# Design review: a minibinder against a Luteibacter response regulator

The target is an OmpR-family DNA-binding response regulator from Luteibacter, with a receiver domain and a winged-helix domain.

Target sequence: MMNRQPQAQDGAAAADHVPPPHVALVEDDHLLRDRLVAPGLRDFGFRVSAVGTVKELEQVLSTDEPDIVVLDVGLPDGDGFSLAERLHMSSRIGIVMLSGRHTQEDRVRGLSNGADAYLAKPVVMHELAATLRNLMRRLRPPPLRSVTAAAWRLDSQGWCLVAPNGVSIALKAHERAMLRALLDVPGEPVSRETLIAAVGGDEQFDPHRIEVLVYRLRSKVGTKAGVVLPLSAVRGSGYVFTM

Starting binder, 75 residues: MTREEREAALAALFGSDVSDEEHVARARALLERYMDSMGASPEMQRYLRGLFEESKGDKMILQYFFSFVIGRLSR

The two are predicted to dock like this:
Amino acid sequence: MMNRQPQAQDGAAAADHVPPPHVALVEDDHLLRDRLVAPGLRDFGFRVSAVGTVKELEQVLSTDEPDIVVLDVGLPDGDGFSLAERLHMSSRIGIVMLSGRHTQEDRVRGLSNGADAYLAKPVVMHELAATLRNLMRRLRPPPLRSVTAAAWRLDSQGWCLVAPNGVSIALKAHERAMLRALLDVPGEPVSRETLIAAVGGDEQFDPHRIEVLVYRLRSKVGTKAGVVLPLSAVRGSGYVFTM
Amino acid sequence: MTREEREAALAALFGSDVSDEEHVARARALLERYMDSMGASPEMQRYLRGLFEESKGDKMILQYFFSFVIGRLSR
Repeated sequence: MMNRQPQAQDGAAAADHVPPPHVALVEDDHLLRDRLVAPGLRDFGFRVSAVGTVKELEQVLSTDEPDIVVLDVGLPDGDGFSLAERLHMSSRIGIVMLSGRHTQEDRVRGLSNGADAYLAKPVVMHELAATLRNLMRRLRPPPLRSVTAAAWRLDSQGWCLVAPNGVSIALKAHERAMLRALLDVPGEPVSRETLIAAVGGDEQFDPHRIEVLVYRLRSKVGTKAGVVLPLSAVRGSGYVFTM
Repeated sequence: MTREEREAALAALFGSDVSDEEHVARARALLERYMDSMGASPEMQRYLRGLFEESKGDKMILQYFFSFVIGRLSR
């Protein structure tokens, strides 16, 4: 059976698709790197290559060059200041340094060696993400190809709904279950019976609670994000989430 | 907890000069209050507690935990 839809997305999707910014995160503490910072950056829309050493970074540089390197000053196999200088002299890669050393002298040294930003550890997630986005605007000037607005999405673990304007909205368990069912089939109606089953609960779960959940979720999204949740009732069919 | 209450609790936690043991105890209590306030599922509670315990009380790691995990969930 042939696929009746043309493969137009092979060419058109490539032309319209802007790849996510690629960040190489260089941090030797595996908990900090793999469980805290990299997952957080991925939730903000970055593709992250997480490595613990200068040698590992060099492998990433040679095989899948990042847009930005985020690096710790104190690396196990090298000096982060010297690495920043080498990258600055040899590439157009953006350089963000993170350091527990945050004297004015250390900041001046990092910037003099070619870092585009120097942030004191511990860094706040929004500060790091904002720094990376601002740097990307300088590295990828916007006028050549428009970046489409971000879509609605659940974060990587499904605890928050992320609006197209970047605002995250924390979800209660029933809200999360309902949104998973809807977002599994975007643009397709999901019956009330299917939503009731997905939300779960005991035999006494009130069927009108889907309508209440939808109403309250719309209100929360409007209040917290200032946008309209694209969740519509379809008479006789249930609800549809349009991306 | 309101946003103001969460921000005040974080400032108090990381701005205080207390023993390491007291710092960890206060941080754990704050995590429990947050999870109760948001109605965290048992799956979420297990995940967050596990990650908290992996920090082994390291103050810098805990600051990242509250910023990159808890802070994201509080928005």

The site centers on a hydrophobic patch formed by target L31, L32, L36, V37 and P122 through M125, bordered by charged D29, R35, D43 and K121. The starting binder covers it with helices 3 and 4. None of these binders has been made or assayed; all structures and binding effects are predictions.

## Trial 1: E43P, M44I, F68Y

With E43P, M44I and F68Y, the binder ranks lower than the start, which remains the incumbent. Binder F68 lies against target L36, V37, V123, V124, M125 and L128, while the other two positions make no lasting contact. The variant cannot be placed reliably. A hydroxyl in that greasy patch or a proline in helix 3 could be responsible.

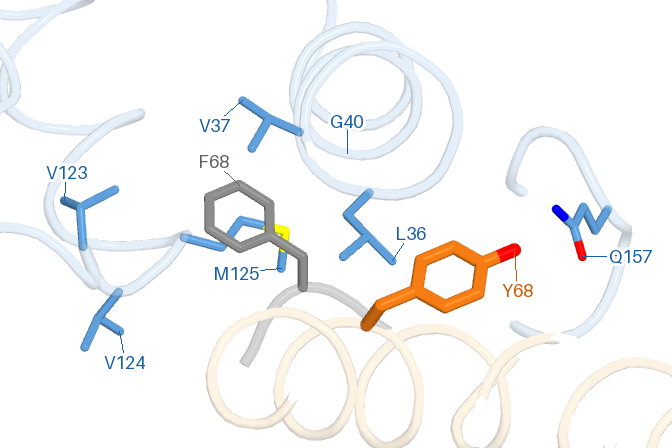
F68Y overlaid on the earlier pose, with the old side chain gray, the new one orange and target residues, including L36, V37 and M125, blue. Dashes in these pictures mark polar contacts in a single prediction; the text goes by what most predictions agree on, which may be fewer bonds.

## Trial 2: Y64H

Y64H gives a poorer predicted binder. Histidine keeps the hydrogen bond to the target V123 backbone but no longer reaches V37, and binder L51 and F68 lose some packing. The smaller, more polar ring probably fills this hydrophobic spot less well.

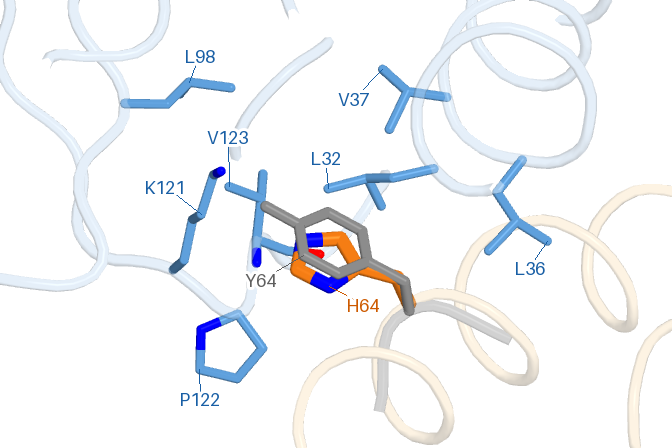
Y64H among target L32, V37, K121, P122 and V123.

## Trial 3: L51F, F65P

Together, L51F and F65P are predicted to be severely damaging. In the incumbent, L51 rests on target R35 and L36, and F65 grazes L36; the variant has no dependable pose. Proline plausibly distorts helix 4, though the extra bulk at position 51 may also matter.

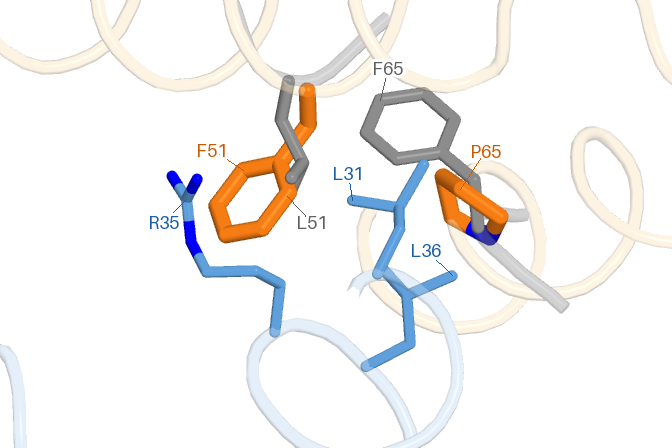
L51F and F65P overlaid on the earlier pose, beside target L31, R35 and L36.

## Trial 4: V69Y

V69Y ranks far lower. The binder's valine only brushes target L36, and with tyrosine the binding arrangement becomes uncertain. There may be too little room for a large ring, but the contacts do not establish the cause.

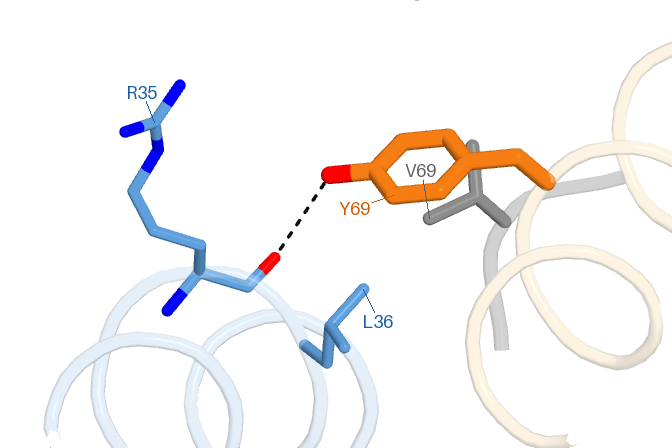
V69Y near target R35 and L36.

## Trial 5: S55V, Y64F, F68L

The combination of S55V, Y64F and F68L ranks higher and becomes the incumbent. In a shifted pose, binder V55 meets target L31 more fully than serine does. Binder F64 gives up the hydrogen bond to target V123 but adds L36, L98 and M125, while L68 retains only glancing contacts. Broader packing at position 64 may offset the loss at 68, although no single change can be credited.

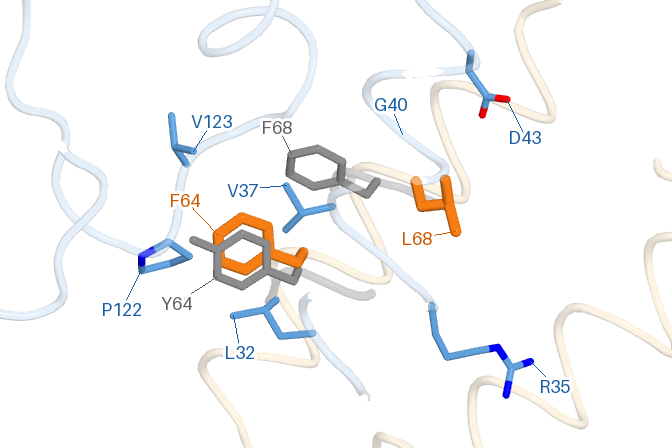
Y64F and F68L with target L32, R35, V37, D43, P122 and V123.

## Trial 6: D20E, V55S

D20E with V55S is computed to be strongly unfavorable, and no clear pose emerges. Binder D20 has no persistent target contact, so suspicion falls on the loss of V55 against target L31. The starting design docks with serine here, so any need for valine would depend on the surrounding changes.

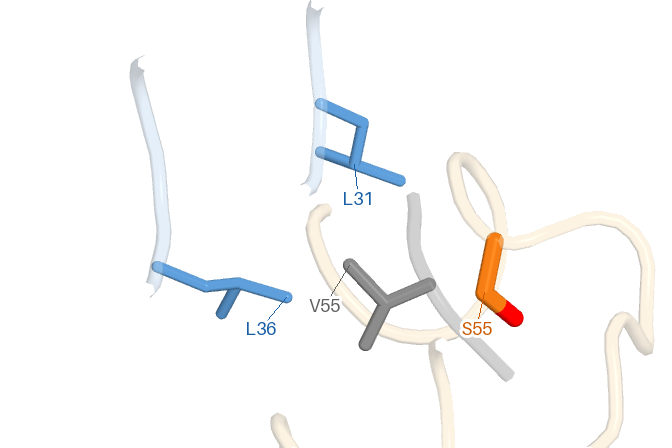
V55S beside target L31 and L36.

## Trial 7: G71N

G71N yields a better predicted binder and is carried forward. Where glycine offers no side chain, asparagine lies against target F44 and hydrogen-bonds to W159. This added reach appears to outweigh the costs of a shifted pose: binder V55 and S67 lose packing, and binder D58 approaches the like-charged target D29.

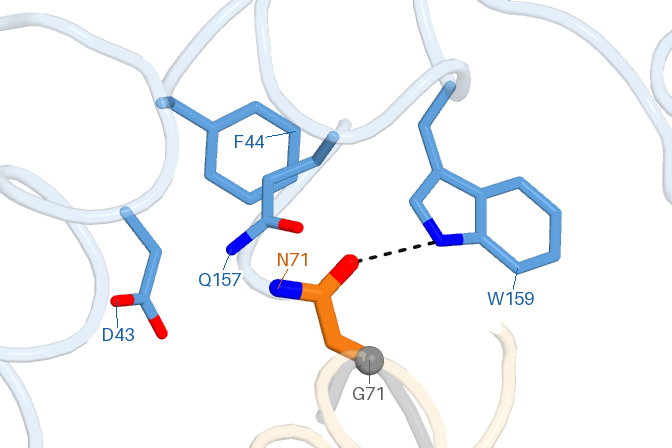
G71N near target F44 and W159, with the old binder overlaid on the new pose.

## Trial 8: F64V, S67Y, R75V

The variant carrying F64V, S67Y and R75V ranks much lower. Valine at 64 loses target V37, K121, V123 and M125, and Y67 trades a hydrogen bond to the target M125 backbone for contact with V124. Binder V75 finds target L213 as the pose moves. The thinner central packing is a likely cause, but is not isolated here.

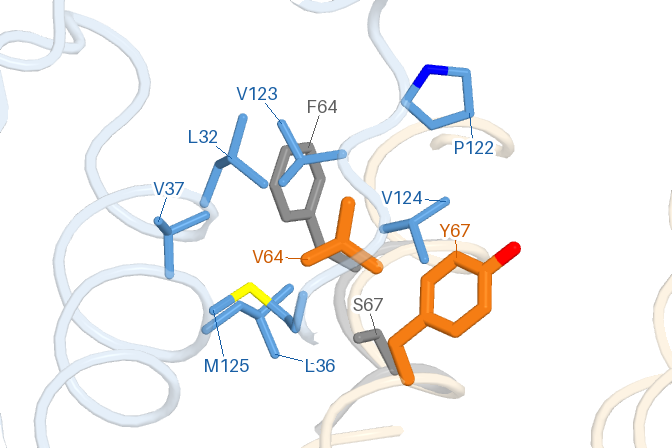
F64V and S67Y near target L36, V123, V124 and M125, with the old binder overlaid on the new pose.

## Trial 9: R3P, I61N

R3P and I61N are computed to be favorable, giving a new incumbent. Binder position 3 moves from target H174 to A173 and A177, while binder T2 gains target G200 and binder E7 hydrogen-bonds to the A173 backbone. Position 61 exchanges packing against target L32 for L36 and a hydrogen bond to D29. Proline often suits the start of a helix, but either change could supply the gain.

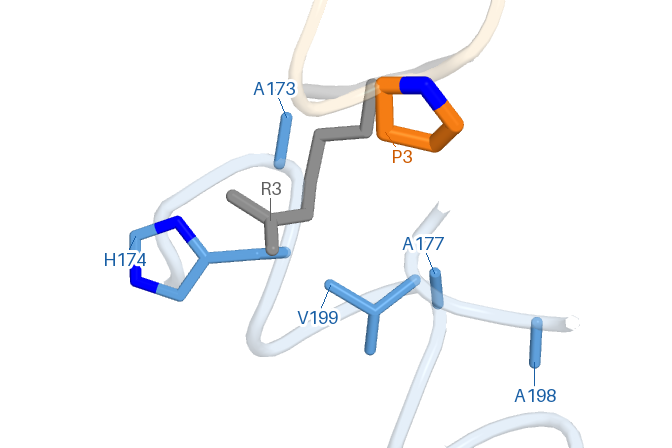
R3P near target A173, H174 and A177, with the old binder overlaid on the new pose.

## Trial 10: P3M, N71E

P3M plus N71E makes a poorer predicted binder. Both new side chains touch more of the target: M3 adds H174 and V199, and E71 adds W159 and hydrogen bonds to H126. However, binder T2 and E7 lose their hold on target G200 and A173, so the seating of helix 1 may matter more than these additions.

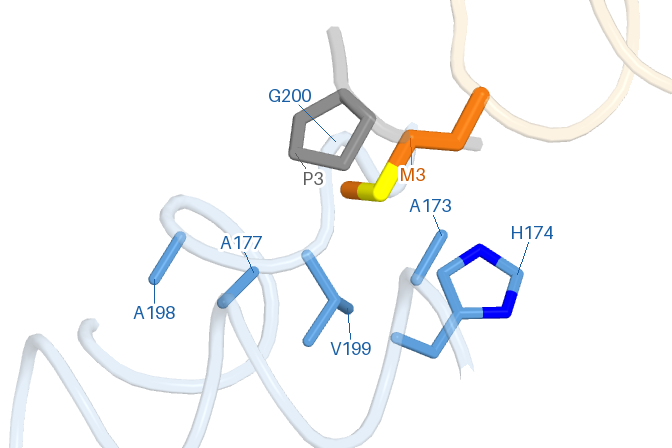
P3M among target A173, H174, A177, V199 and G200.

## Trial 11: L51K, F65Y

Introducing L51K and F65Y is predicted to be highly damaging. Both original residues press against target L36, and L51 also meets R35. The variant's placement is unresolved, but lysine could repel that arginine, and both changes add polarity beside a hydrophobic surface.

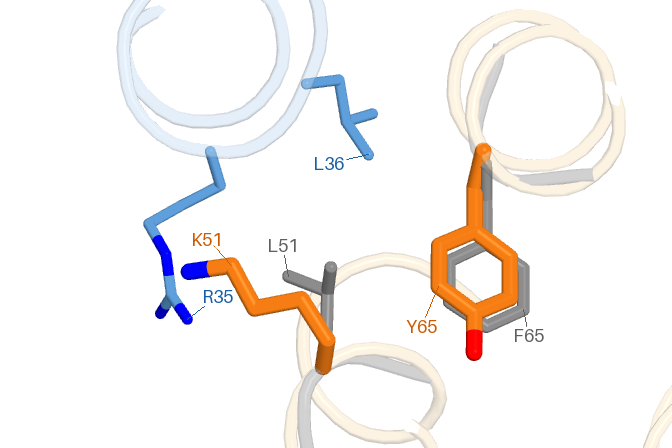
L51K and F65Y overlaid on the earlier pose, beside target R35 and L36.

## Trial 12: E4I, E54A

With E4I and E54A, the design ranks far lower. Two salt bridges disappear, binder E4 to target R209 and binder E54 to target R35. The pose moves, and binder T2 and P3 lose their packing. The charge pairs probably help position the binder, though their separate contributions are unknown.

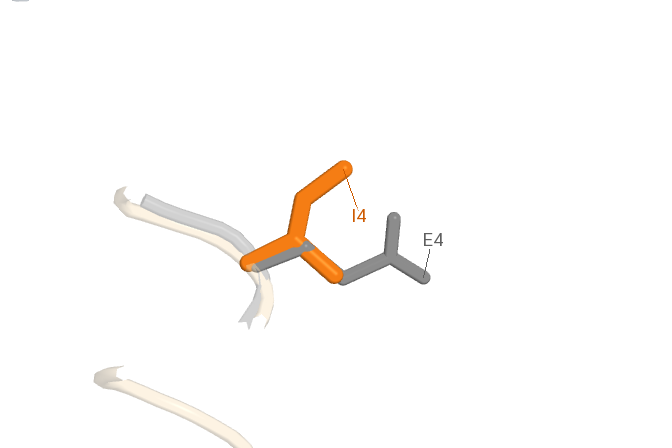
E4I, with the old binder overlaid on the new pose and no target residue close enough to draw.

## Trial 13: E4D, S67A, S74D

E4D, S67A and S74D are jointly computed to be very unfavorable. Aspartate at 4 keeps the charge but loses target R209, perhaps because it is too short. Binder A67 lacks serine's hydrogen bond to the target M125 backbone, and binder T2 and P3 again lose their packing in a shifted pose. A new salt bridge from D74 to target R216 does not compensate.

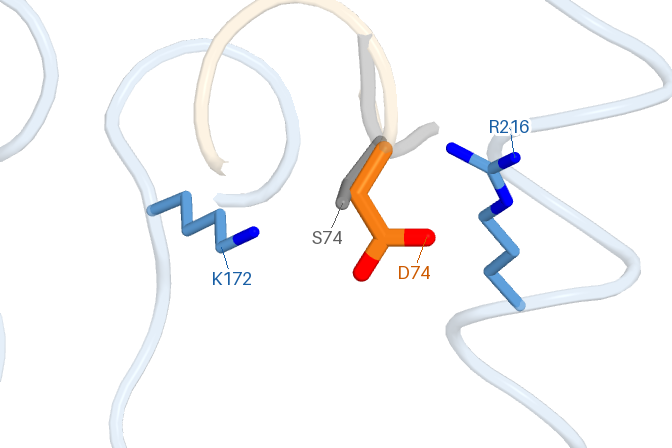
S74D near target K172 and R216, with the old binder overlaid on the new pose.

## Trial 14: D58E

D58E is predicted to be tolerated, ranking about level with the incumbent, and is not adopted. Glutamate avoids the close approach to target D29, which suggests that this like-charge pairing costs little.

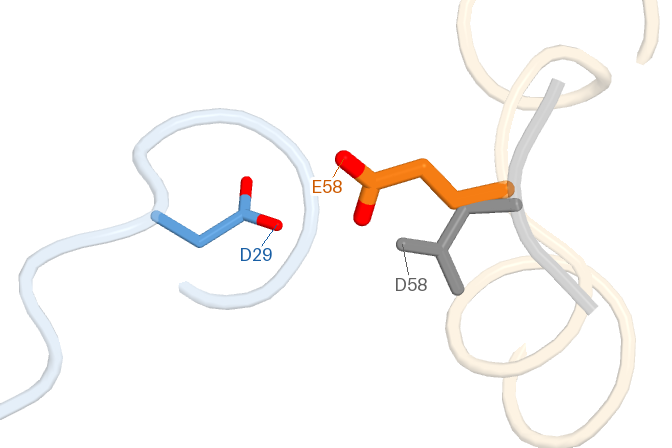
D58E near target D29.

## Trial 15: N61F, F64Y

N61F with F64Y ranks about the same, so the incumbent stays. Binder F61 replaces the hydrogen bond to target D29 with packing against D29 and L32. Binder Y64 keeps the ring's contacts and adds a hydrogen bond to the target V123 backbone. The changes may each be neutral, or they may cancel.

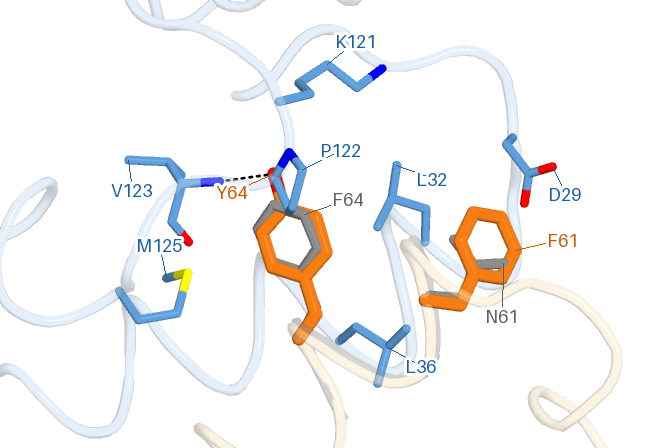
N61F and F64Y with target D29, L32, L36, V123 and M125.

## Trial 16: F64L

F64L alone produces a much poorer predicted binder. Leucine retains target L36, V123 and M125 but loses L32, V37 and P122, and binder N61 loses its hydrogen bond to target D29. Hydrophobicity seems insufficient here without the breadth of a six-membered aromatic ring.

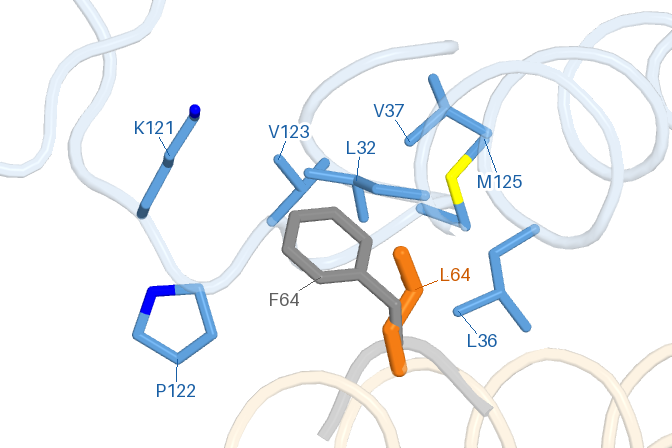
F64L among target L32, L36, V37, P122, V123 and M125.

## Trial 17: N61Q

N61Q ranks lower. Glutamine still hydrogen-bonds to target D29 but leans on L31 instead of L36, and binder V55 also loses L36. Poorer coverage of that leucine may outweigh a new hydrogen bond from binder N71 to target H126.

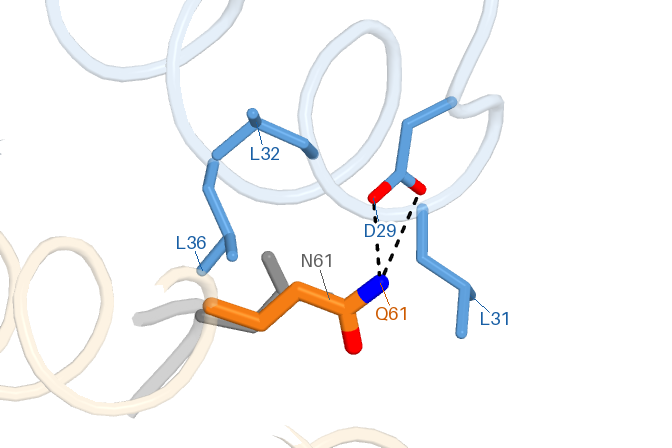
N61Q beside target D29, L31, L32 and L36.

## The final design and what the target favors

The best design is the incumbent from trial 9, carrying R3P, S55V, I61N, Y64F, F68L and G71N. It ranks far higher than the start, and its interface is predicted with confidence.

Final sequence: MTPEEREAALAALFGSDVSDEEHVARARALLERYMDSMGASPEMQRYLRGLFEEVKGDKMNLQFFFSLVINRLSR

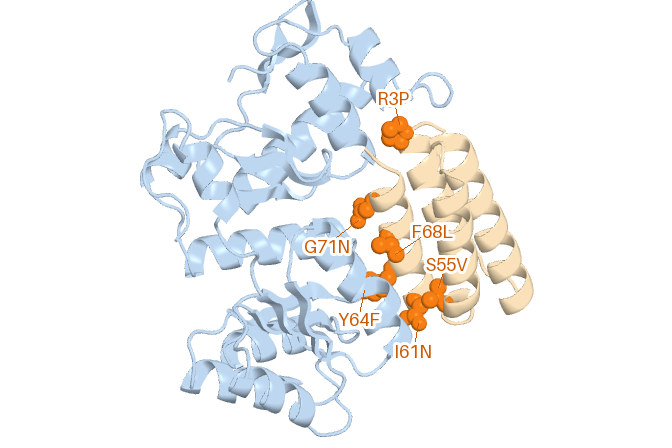
The final complex, with the target pale blue, the binder pale orange and side chains that differ from the start as orange spheres.

The predictions favor phenylalanine, or probably tyrosine, at binder position 64, spanning target L32, L36, V37, P122, V123 and M125. Around it, hydrophobic binder L51, V55 and F65 cover target L36. Compact polar residues suit the edges: binder N61 at target D29, S67 at the M125 backbone and N71 at F44, although phenylalanine at 61 is tolerated alongside Y64. The preferred design also pairs glutamates at 4 and 54 with target R209 and R35, and seats P3 against target A173 and A177; the evidence for these comes from combined changes.

The predictions disfavor histidine or aliphatic residues at 64, tyrosine at 69 and glutamine at 61. Less directly, they argue against prolines within helices 3 and 4, added polarity at 51, 55 and 65, and shortening or removing the salt-bridging glutamates.